# Fitting Two Helices to an APC10 Surface

What does it take to hold on to a surface that is part grease and part bare backbone? The target is anaphase-promoting complex subunit 10 from a sponge (Demospongiae), possibly one domain of it. The site mixes exposed hydrophobic side chains (Val20, Trp21, Ile32, Phe58, Leu59, Phe123) with polar ones (Ser17, Gln18, Gln57, Thr89, Asp92). Many of them sit in loops or strands, where backbone groups may also be open to hydrogen bonds. A binder must cover the grease without stranding the polar groups.

Everything here about structures and outcomes is a computed estimate from a structure prediction model, plausible perhaps, but not measured.

Target sequence: MQQAEDSGAAPPLEIGSQAVWSLSSSKPGFGIAQLRDDSINTYWQSDGLQPHYVNIQFLMKTETISLYLDYKQDESYTPSKVAVRAGSTFNDLTQIAVVEFTEPEGWIDINVLDKHERPVKAFHFQVVILTNHQNGRDAHIRQVKVFEPKSPDKHEHPATLLPFTSTDYAQILR

The starting binder is a 66-residue helical protein. Its first helix lays Leu9 and Tyr12 near the target's Phe123, and its second runs past the target's Ser17, Trp21, Ile32 and Leu59.

Starting binder sequence: GDDELLDQLFEYMSNLKRMLRSLEEQAASGENPQEIEQQRQAAMRQMQRAYDEAMAVFERMKAAAQ

In silico complex, binder last:
Amino acid sequence: MQQAEDSGAAPPLEIGSQAVWSLSSSKPGFGIAQLRDDSINTYWQSDGLQPHYVNIQFLMKTETISLYLDYKQDESYTPSKVAVRAGSTFNDLTQIAVVEFTEPEGWIDINVLDKHERPVKAFHFQVVILTNHQNGRDAHIRQVKVFEPKSPDKHEHPATLLPFTSTDYAQILR
Amino acid sequence: GDDELLDQLFEYMSNLKRMLRSLEEQAASGENPQEIEQQRQAAMRQMQRAYDEAMAVFERMKAAAQ
Repeated sequence: MQQAEDSGAAPPLEIGSQAVWSLSSSKPGFGIAQLRDDSINTYWQSDGLQPHYVNIQFLMKTETISLYLDYKQDESYTPSKVAVRAGSTFNDLTQIAVVEFTEPEGWIDINVLDKHERPVKAFHFQVVILTNHQNGRDAHIRQVKVFEPKSPDKHEHPATLLPFTSTDYAQILR
Repeated sequence: GDDELLDQLFEYMSNLKRMLRSLEEQAASGENPQEIEQQRQAAMRQMQRAYDEAMAVFERMKAAAQ
């Protein structure tokens, strides 16, 4: 099994700092600060009722949500199945992806694409932990990152705005 | 259309106001002051962005109605 390799292409921009984050629950000292601190040695730990979830709210186009999971260290706290939901408000979230993991160790990219394989444009994204390994009750996620769509042409910027698409900063329409 | 987008932006701003209120309550505990401030700043930036977008949508709708 090969390690993940950096291809040398310009990386997509991580935009999670633009978002407002909230968690279904968190043990004190194991919350958003740990989830977002760029360290794989810290983690969010839930301490409430299932299902456990991460809310991400901003007016930005998102193409990829990445999770760092480490079954070797986290065992029964490691998610085994997650869903990504998206919508305009908490009340109109729809499930846009479901991913299963078997003993994951490392970064896992979840493509946030509509049925036409385009990046989803929404104000609210939610990562929901559906099940854990070993039927664990509480969950760990060590990092979550959110990436904007790659530009198909670095010089193709405002001249391609379409009628149902975004402002200059981000695509807002779903 | 623009009507739906404006409604969505107002709902989003309402959600941001609720989150700002929640962050103020969390700040009273004294826990994680740097994280709470980062979240507050992000919410304020998103509020300004949503307001600017709503004004742009409103002006577009006003121009189309004339």

Each candidate below changes the working design, meaning the best binder so far, and replaces it only if it ranks better.

## L9G

What happens when a greasy anchor disappears? Leu9, in the binder's first helix, packs against the target's Phe123. This replacement leaves glycine, which has no side chain to offer.

The candidate ranks worse, and the working design keeps Leu9. The model no longer places the binder with confidence, so there are no new contacts to read. The likely reason is the lost hydrophobic surface beside Phe123.

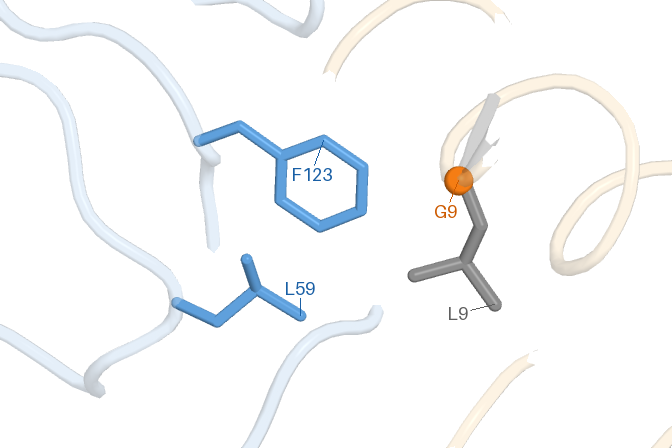
L9G, with the old side chain gray, the new one orange and the target's Leu59 and Phe123 blue. The close-ups each come from a single predicted structure, whose polar contacts are dashed; the description keeps to bonds found in a majority of the models.

## E35P and R45A

Can the second helix give up two polar side chains at once? Glu35 packs against the target's Ile32, and Arg45 hydrogen-bonds to the backbone of the target's Ser17. The replacements are proline and alanine.

The modelled interface deteriorates, and both original residues stay. No trustworthy placement emerges. Proline tends to disrupt the middle of a helix, while alanine cannot make arginine's hydrogen bond. Either could be responsible, and the pair does not separate them.

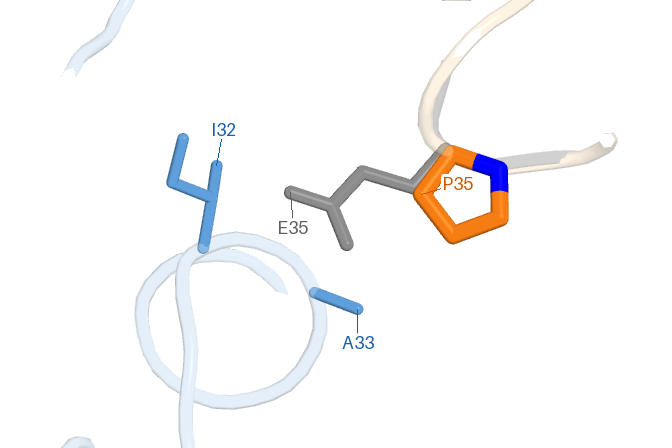
E35P, drawn with the target's Ile32 and Ala33.

## A42I

Is there room for more grease where the second helix passes close to the target? Ala42 only grazes the target's Ser17, Gln18, Ala19 and Val20. Isoleucine is much larger and still hydrophobic.

This candidate ranks worse, so Ala42 remains. The model is unsure where the binder now sits. An inference from size alone is that the extra bulk does not fit where alanine did.

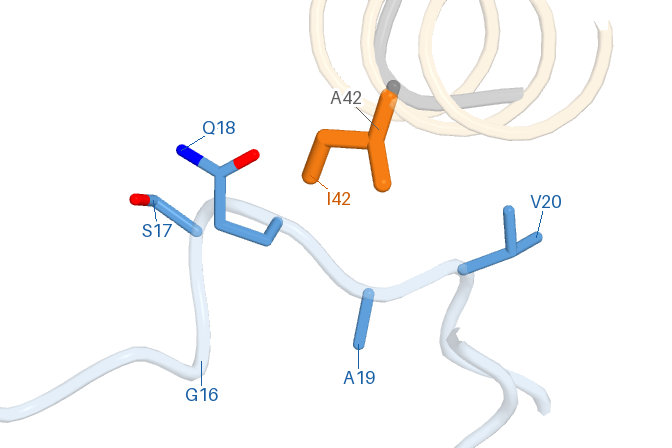
A42I, drawn with the target's Gly16, Ser17, Gln18, Ala19 and Val20.

## E11D and Q46T

Do two shorter polar side chains still reach? Glu11 packs against the target's Thr89. Gln46 packs against Phe58 and hydrogen-bonds to the backbone of Gln18 and Leu59. Aspartate keeps the charge of the first, and threonine keeps some polarity at the second.

The answer is a worse rank, and neither change is kept. The predicted pose is no longer dependable. Shorter reach may cost contacts at one or both positions, but the combined test cannot say which.

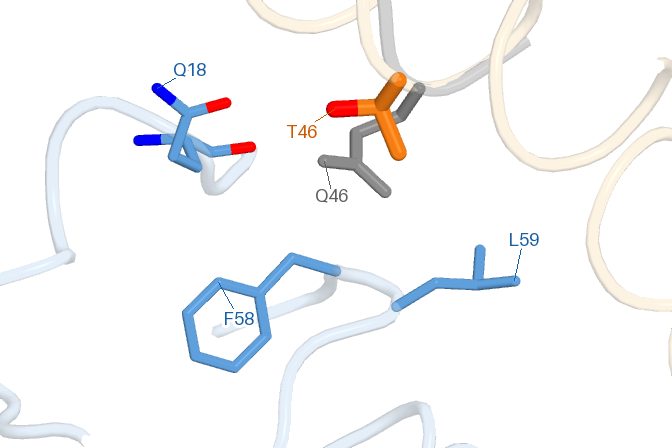
Q46T, drawn with the target's Gln18, Phe58 and Leu59.

## E11Q and Q46N

What if the same two positions carry amides? Glu11 still starts against the target's Thr89, and Gln46 still holds Phe58 and the backbone of Gln18 and Leu59. Glutamine removes the charge at position 11, while asparagine is a shorter amide at position 46.

The candidate ranks about level with the working design, which therefore stays unchanged. The pose shifts. Asn46 retains all of Gln46's listed contacts, whereas Gln11 makes only slight contact with Thr89. The binder's Lys17 gains a hydrogen bond to the backbone of the target's Arg174, while Tyr12 loses its own to the backbone of Leu59. Keeping an amide at position 46 probably helps preserve its contacts.

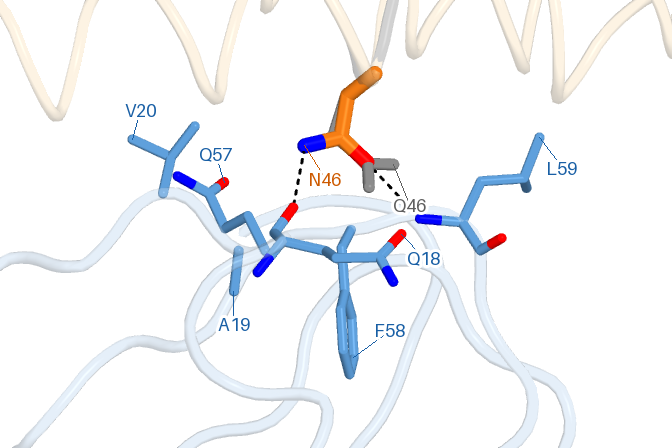
Q46N, drawn with the target's Gln18, Ala19, Val20, Gln57, Phe58 and Leu59.

## L16F and A43D

How do a larger ring and a new charge fare near the same target residue? Leu16 in the first helix and Ala43 in the second both lightly touch the target's Val20. They become phenylalanine and aspartate.

The modelled interface deteriorates, and Leu16 and Ala43 are retained. No firm pose follows. A charge near Val20 is an unpromising match, but the larger ring could also be at fault, so the blame stays shared.

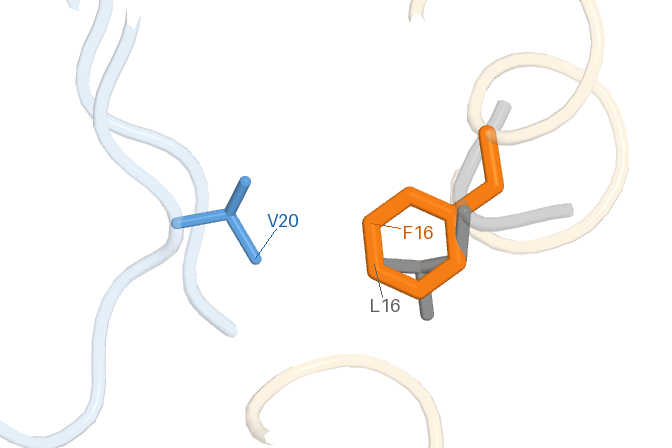
L16F, drawn with the target's Val20.

## R49K

Is a positive charge all that matters at position 49? Arg49, in the second helix, packs against the target's Leu59 and Met60 and hydrogen-bonds to the backbone of Leu59. Lysine keeps the charge but has a different end group.

Apparently it is not: the candidate ranks worse, and arginine stays. The new placement is too uncertain to interpret. Lysine's single amine offers fewer ways to hydrogen-bond than arginine's end group, which may be why matching charge is not enough here.

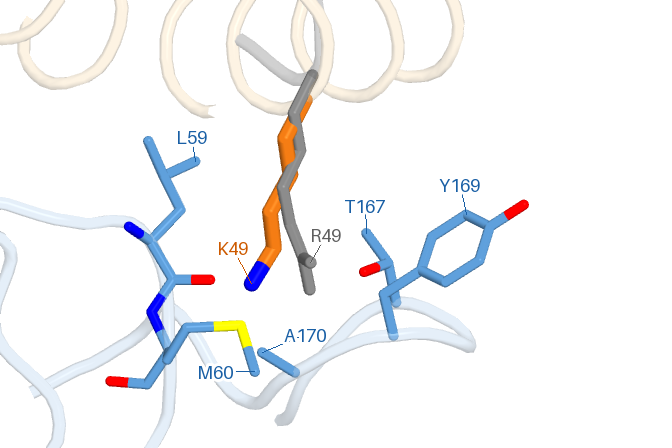
R49K, drawn with the target's Leu59, Met60, Thr167, Tyr169 and Ala170.

## M19H and Q46K

Can this patch accept more polar character? Met19 packs against the target's Val20 and Gln57. Gln46 holds Phe58 and the backbone of Gln18 and Leu59. Histidine and lysine take their places.

The rank falls, and Met19 and Gln46 remain. The model offers no reliable view of the altered interface. Histidine is more polar than methionine and lysine brings a charge, so either may suit the patch poorly.

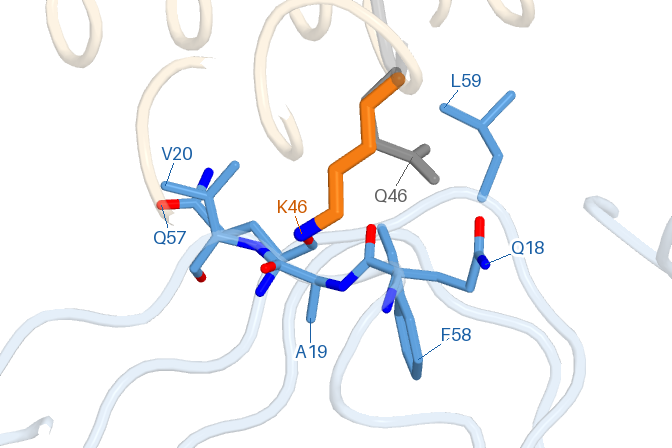
Q46K, drawn with the target's Gln18, Ala19, Val20, Gln57, Phe58 and Leu59.

## Q39Y

Would an aromatic ring do well beside a tryptophan? Gln39, in the second helix, packs against the target's Trp21 and hydrogen-bonds to its backbone. Tyrosine could offer ring-to-ring contact instead.

The candidate ranks worse, and Gln39 is kept. Its pose is not confidently predicted. Tyrosine is bulkier and lacks glutamine's amide, so the existing hydrogen bond is probably hard to replace.

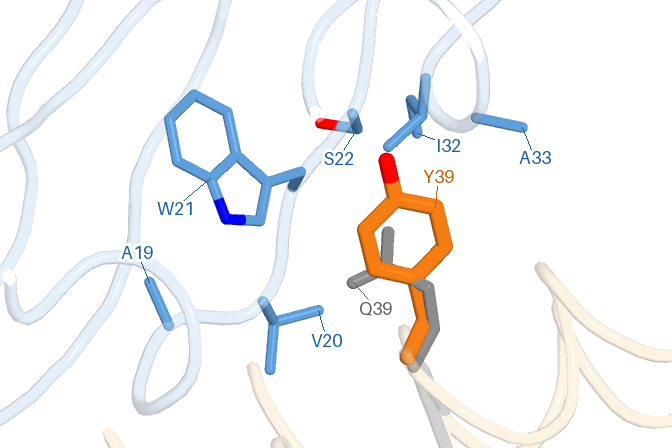
Q39Y, drawn with the target's Ala19, Trp21, Val20, Ser22, Ile32 and Ala33.

## N15S

What can a smaller polar side chain do in the first helix? Asn15 scarcely meets the target's Thr89. Serine keeps the polarity but takes up less space.

The modelled interface improves greatly, and N15S joins the working design. Ser15 now hydrogen-bonds to the target's Gln57 and packs against Thr89. The pose shifts too: Leu9 adds packing on Leu59, Tyr12 hydrogen-bonds to the backbone of Phe58, and Gln39 reaches Ile32. Serine's small size plausibly permits this closer fit.

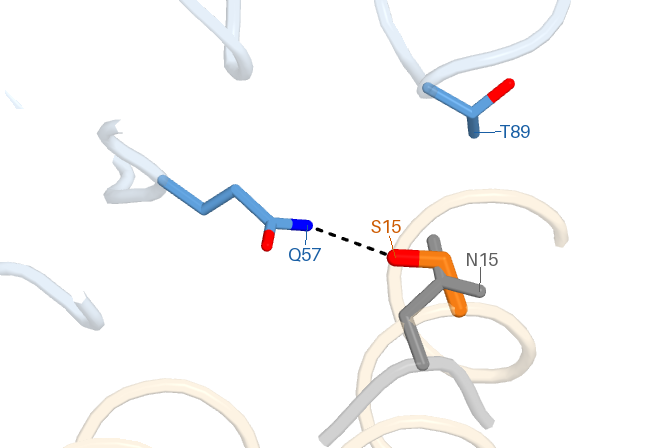
N15S, drawn with the target's Gln57 and Thr89.

## E35Y

Can tyrosine stand in for glutamate at position 35? In the new working design, Glu35 packs against the target's Ile32 and hydrogen-bonds to the backbone of Ile32 and Ala33. Tyrosine is larger and aromatic, with a hydroxyl in place of the carboxylate.

It ranks far worse, so Glu35 stays. The model loses its confident placement. Losing the carboxylate that makes those backbone hydrogen bonds is the likeliest cost.

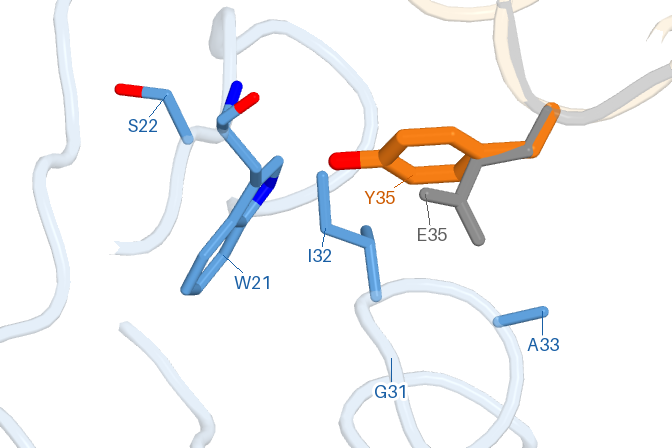
E35Y, drawn with the target's Trp21, Ser22, Gly31, Ile32 and Ala33.

## L16Y

Does a light contact mean a tolerant position? Leu16 only brushes the target's Val20, and here tyrosine replaces it alone.

No: the candidate ranks far worse, and leucine remains. No dependable pose is left to examine. The larger, more polar side chain probably fits poorly, even though leucine's own contact looks minor.

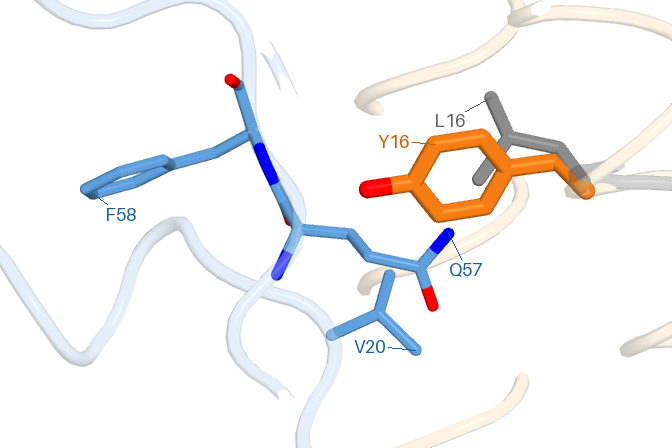
L16Y, drawn with the target's Val20, Gln57 and Phe58.

## R45A

How much does Arg45 matter by itself? It hydrogen-bonds to the backbone of the target's Ser17, and alanine removes that reach without touching Glu35.

The modelled interface deteriorates, and Arg45 is retained. The pose shifts, and Ala45 has no lasting contact with the target. The missing hydrogen bond is a reasonable explanation.

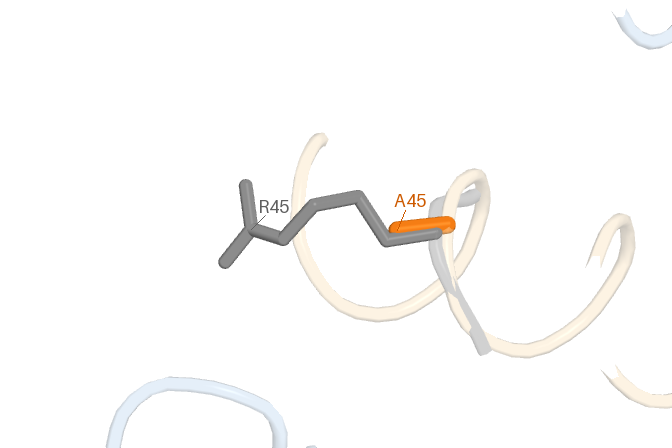
R45A, with no target residue close enough to be drawn.

## Q46N and R49Q

What if both of these second-helix side chains become shorter, neutral amides? Gln46 packs against the target's Phe58 and hydrogen-bonds to the backbone of Gln18 and Leu59. Arg49 now hydrogen-bonds to Gln18.

The candidate ranks better, and both replacements enter the working design. Asn46 keeps its bond to the backbone of Gln18 and packs on Val20 and Phe58, while Gln49 makes only faint contact with Gln18 and Leu59. In the shifted pose, Met19 gains Ser22, but Leu9 loses Leu59 and Ser15 loses its bond to Gln57. The compact amide at 46 may suit this patch, yet the mixed contacts do not fully explain the gain or divide the credit.

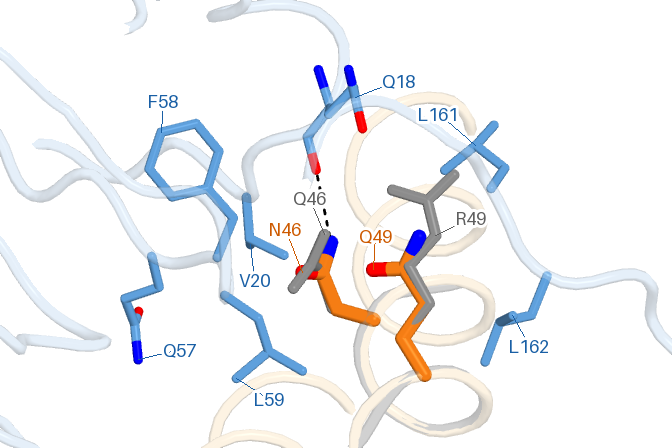
Q46N and R49Q, drawn with the target's Gln18, Val20, Gln57, Phe58, Leu59, Leu161 and Leu162.

## M19V and M47L

Can two flexible methionines give way to more compact hydrophobic residues? Met19 packs against the target's Ser22, and Met47 against Tyr169 and Leu173. Valine and leucine replace them.

This pair ranks better, and both changes are carried forward. Val19 just grazes Val20 and Gln57, and Leu47 has no steady target contact. As the pose shifts, Ser15 regains its hydrogen bond to Gln57. Less bulk at position 19 might help, but the direct contacts leave much of the result unexplained.

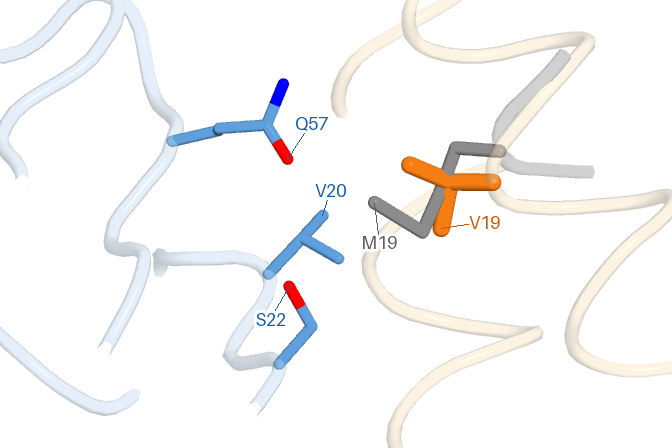
M19V, drawn with the target's Val20, Ser22 and Gln57.

## R60Q

Does a charge away from the main contacts matter? Arg60, late in the second helix, has no steady target contact. Glutamine makes the position neutral.

The rank is essentially unchanged, so the working design keeps Arg60. The pose moves, but Gln60 also lacks a steady contact. That fits a position with little direct role.

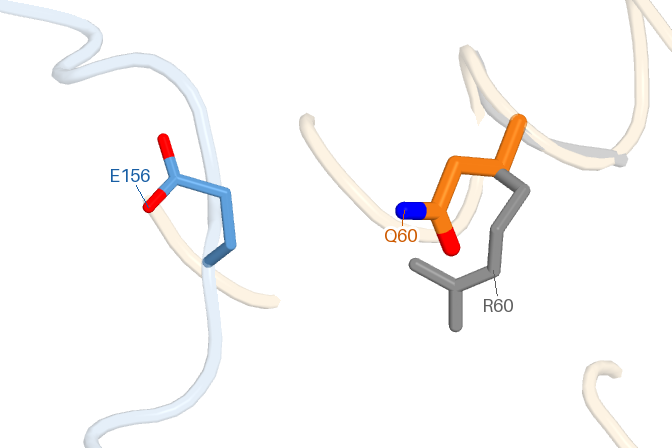
R60Q, drawn with the target's Glu156.

## E4D and E53L

Can the edge of the interface be made greasier? Glu4 has no steady target contact, and Glu53 barely meets the target's Leu59. Aspartate is a conservative change, while leucine swaps charge for hydrophobic surface.

The outcome is near parity, and neither replacement is adopted. Leu53 packs against Leu162, Phe164 and Ile172, Leu5 also reaches Leu162, and Gln49 reaches Tyr169. Gln8, however, loses Ser88. Asp4 remains without steady contact. The added grease has plausible partners, but the contacts do not show why it brings no clear predicted gain.

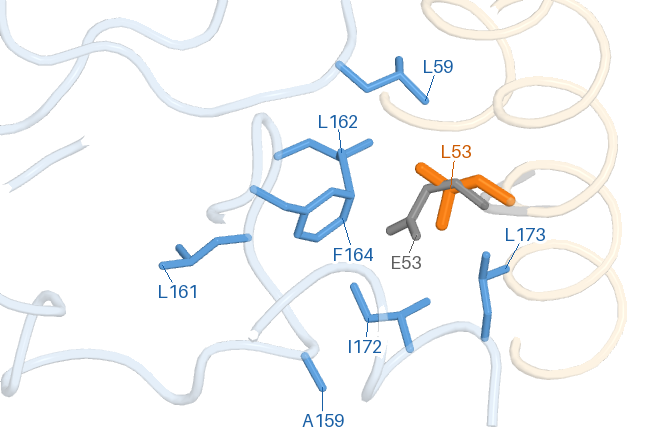
E53L, drawn with the target's Leu59, Ala159, Leu161, Leu162, Phe164, Ile172 and Leu173.

## E4A and L9K

What if a charge takes the place of the leucine at position 9? Leu9 packs against the target's Phe123, whereas Glu4 has no steady contact. Lysine and alanine replace them.

The candidate ranks far worse, and both original residues stay. The model cannot settle the pose. Lysine's charge is a poor substitute for leucine's grease beside Phe123, though the paired test does not formally clear E4A.

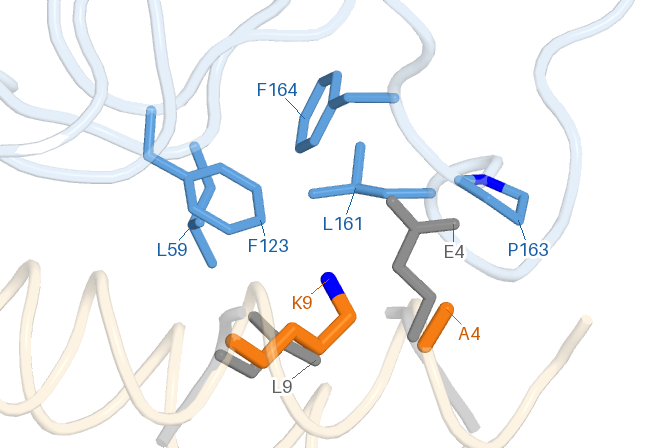
L9K and E4A, drawn with the target's Leu59, Phe123, Leu161, Pro163 and Phe164.

## The overall best design

Which binder is left standing? It is the one carrying N15S, Q46N, R49Q, M19V and M47L, and it ranks far better than the start.

Final binder sequence: GDDELLDQLFEYMSSLKRVLRSLEEQAASGENPQEIEQQRQAAMRNLQQAYDEAMAVFERMKAAAQ

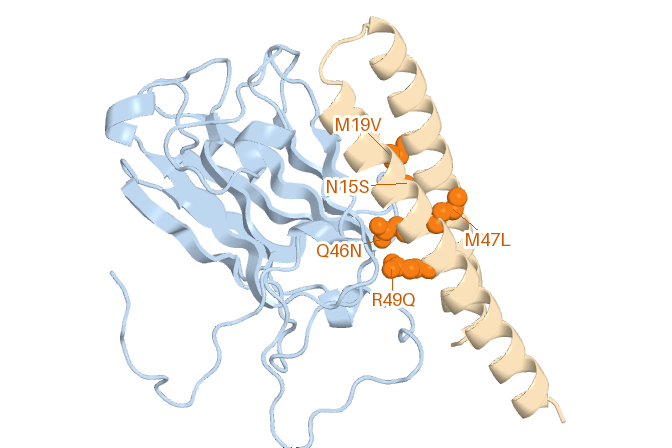
The whole final complex, with the target pale blue, the binder pale orange and the side chains that differ from the start as orange spheres.

## What this target wants from a binder

Which positions carry the interface? In the first helix, the predictions favor a hydrophobic residue at 9 to meet Phe123: glycine alone ranks worse, and lysine does so in a pair. Tyr12 covers Phe58, Leu59 and Phe123, though no replacement tests it. Position 15 favors small, polar serine, which reaches Gln57 and Thr89. Leucine is the safer choice at 16, where tyrosine alone fares badly and phenylalanine fails in a pair.

In the second helix, the favored side chains are those that satisfy exposed backbone: Glu35 at Ile32 and Ala33, and Gln39 at Trp21. Arg45 also matters when tested alone, although its bond to Ser17 is not among the final design's listed contacts. Position 42 favors small alanine near Val20. An amide suits 46, with asparagine present in one neutral pair and one improved pair. Position 49 is less settled: lysine ranks worse in the starting design, while glutamine belongs to a later pair that ranks better.

What should a designer avoid? The predictions argue against removing grease beside Phe123, crowding positions 16 and 42, and trading away side chains that bond to backbone. Glu11 also sits near the target's like-charged Asp92, a possible weakness that no single replacement resolves. Extra contacts at the edge are no guarantee of a better predicted interface.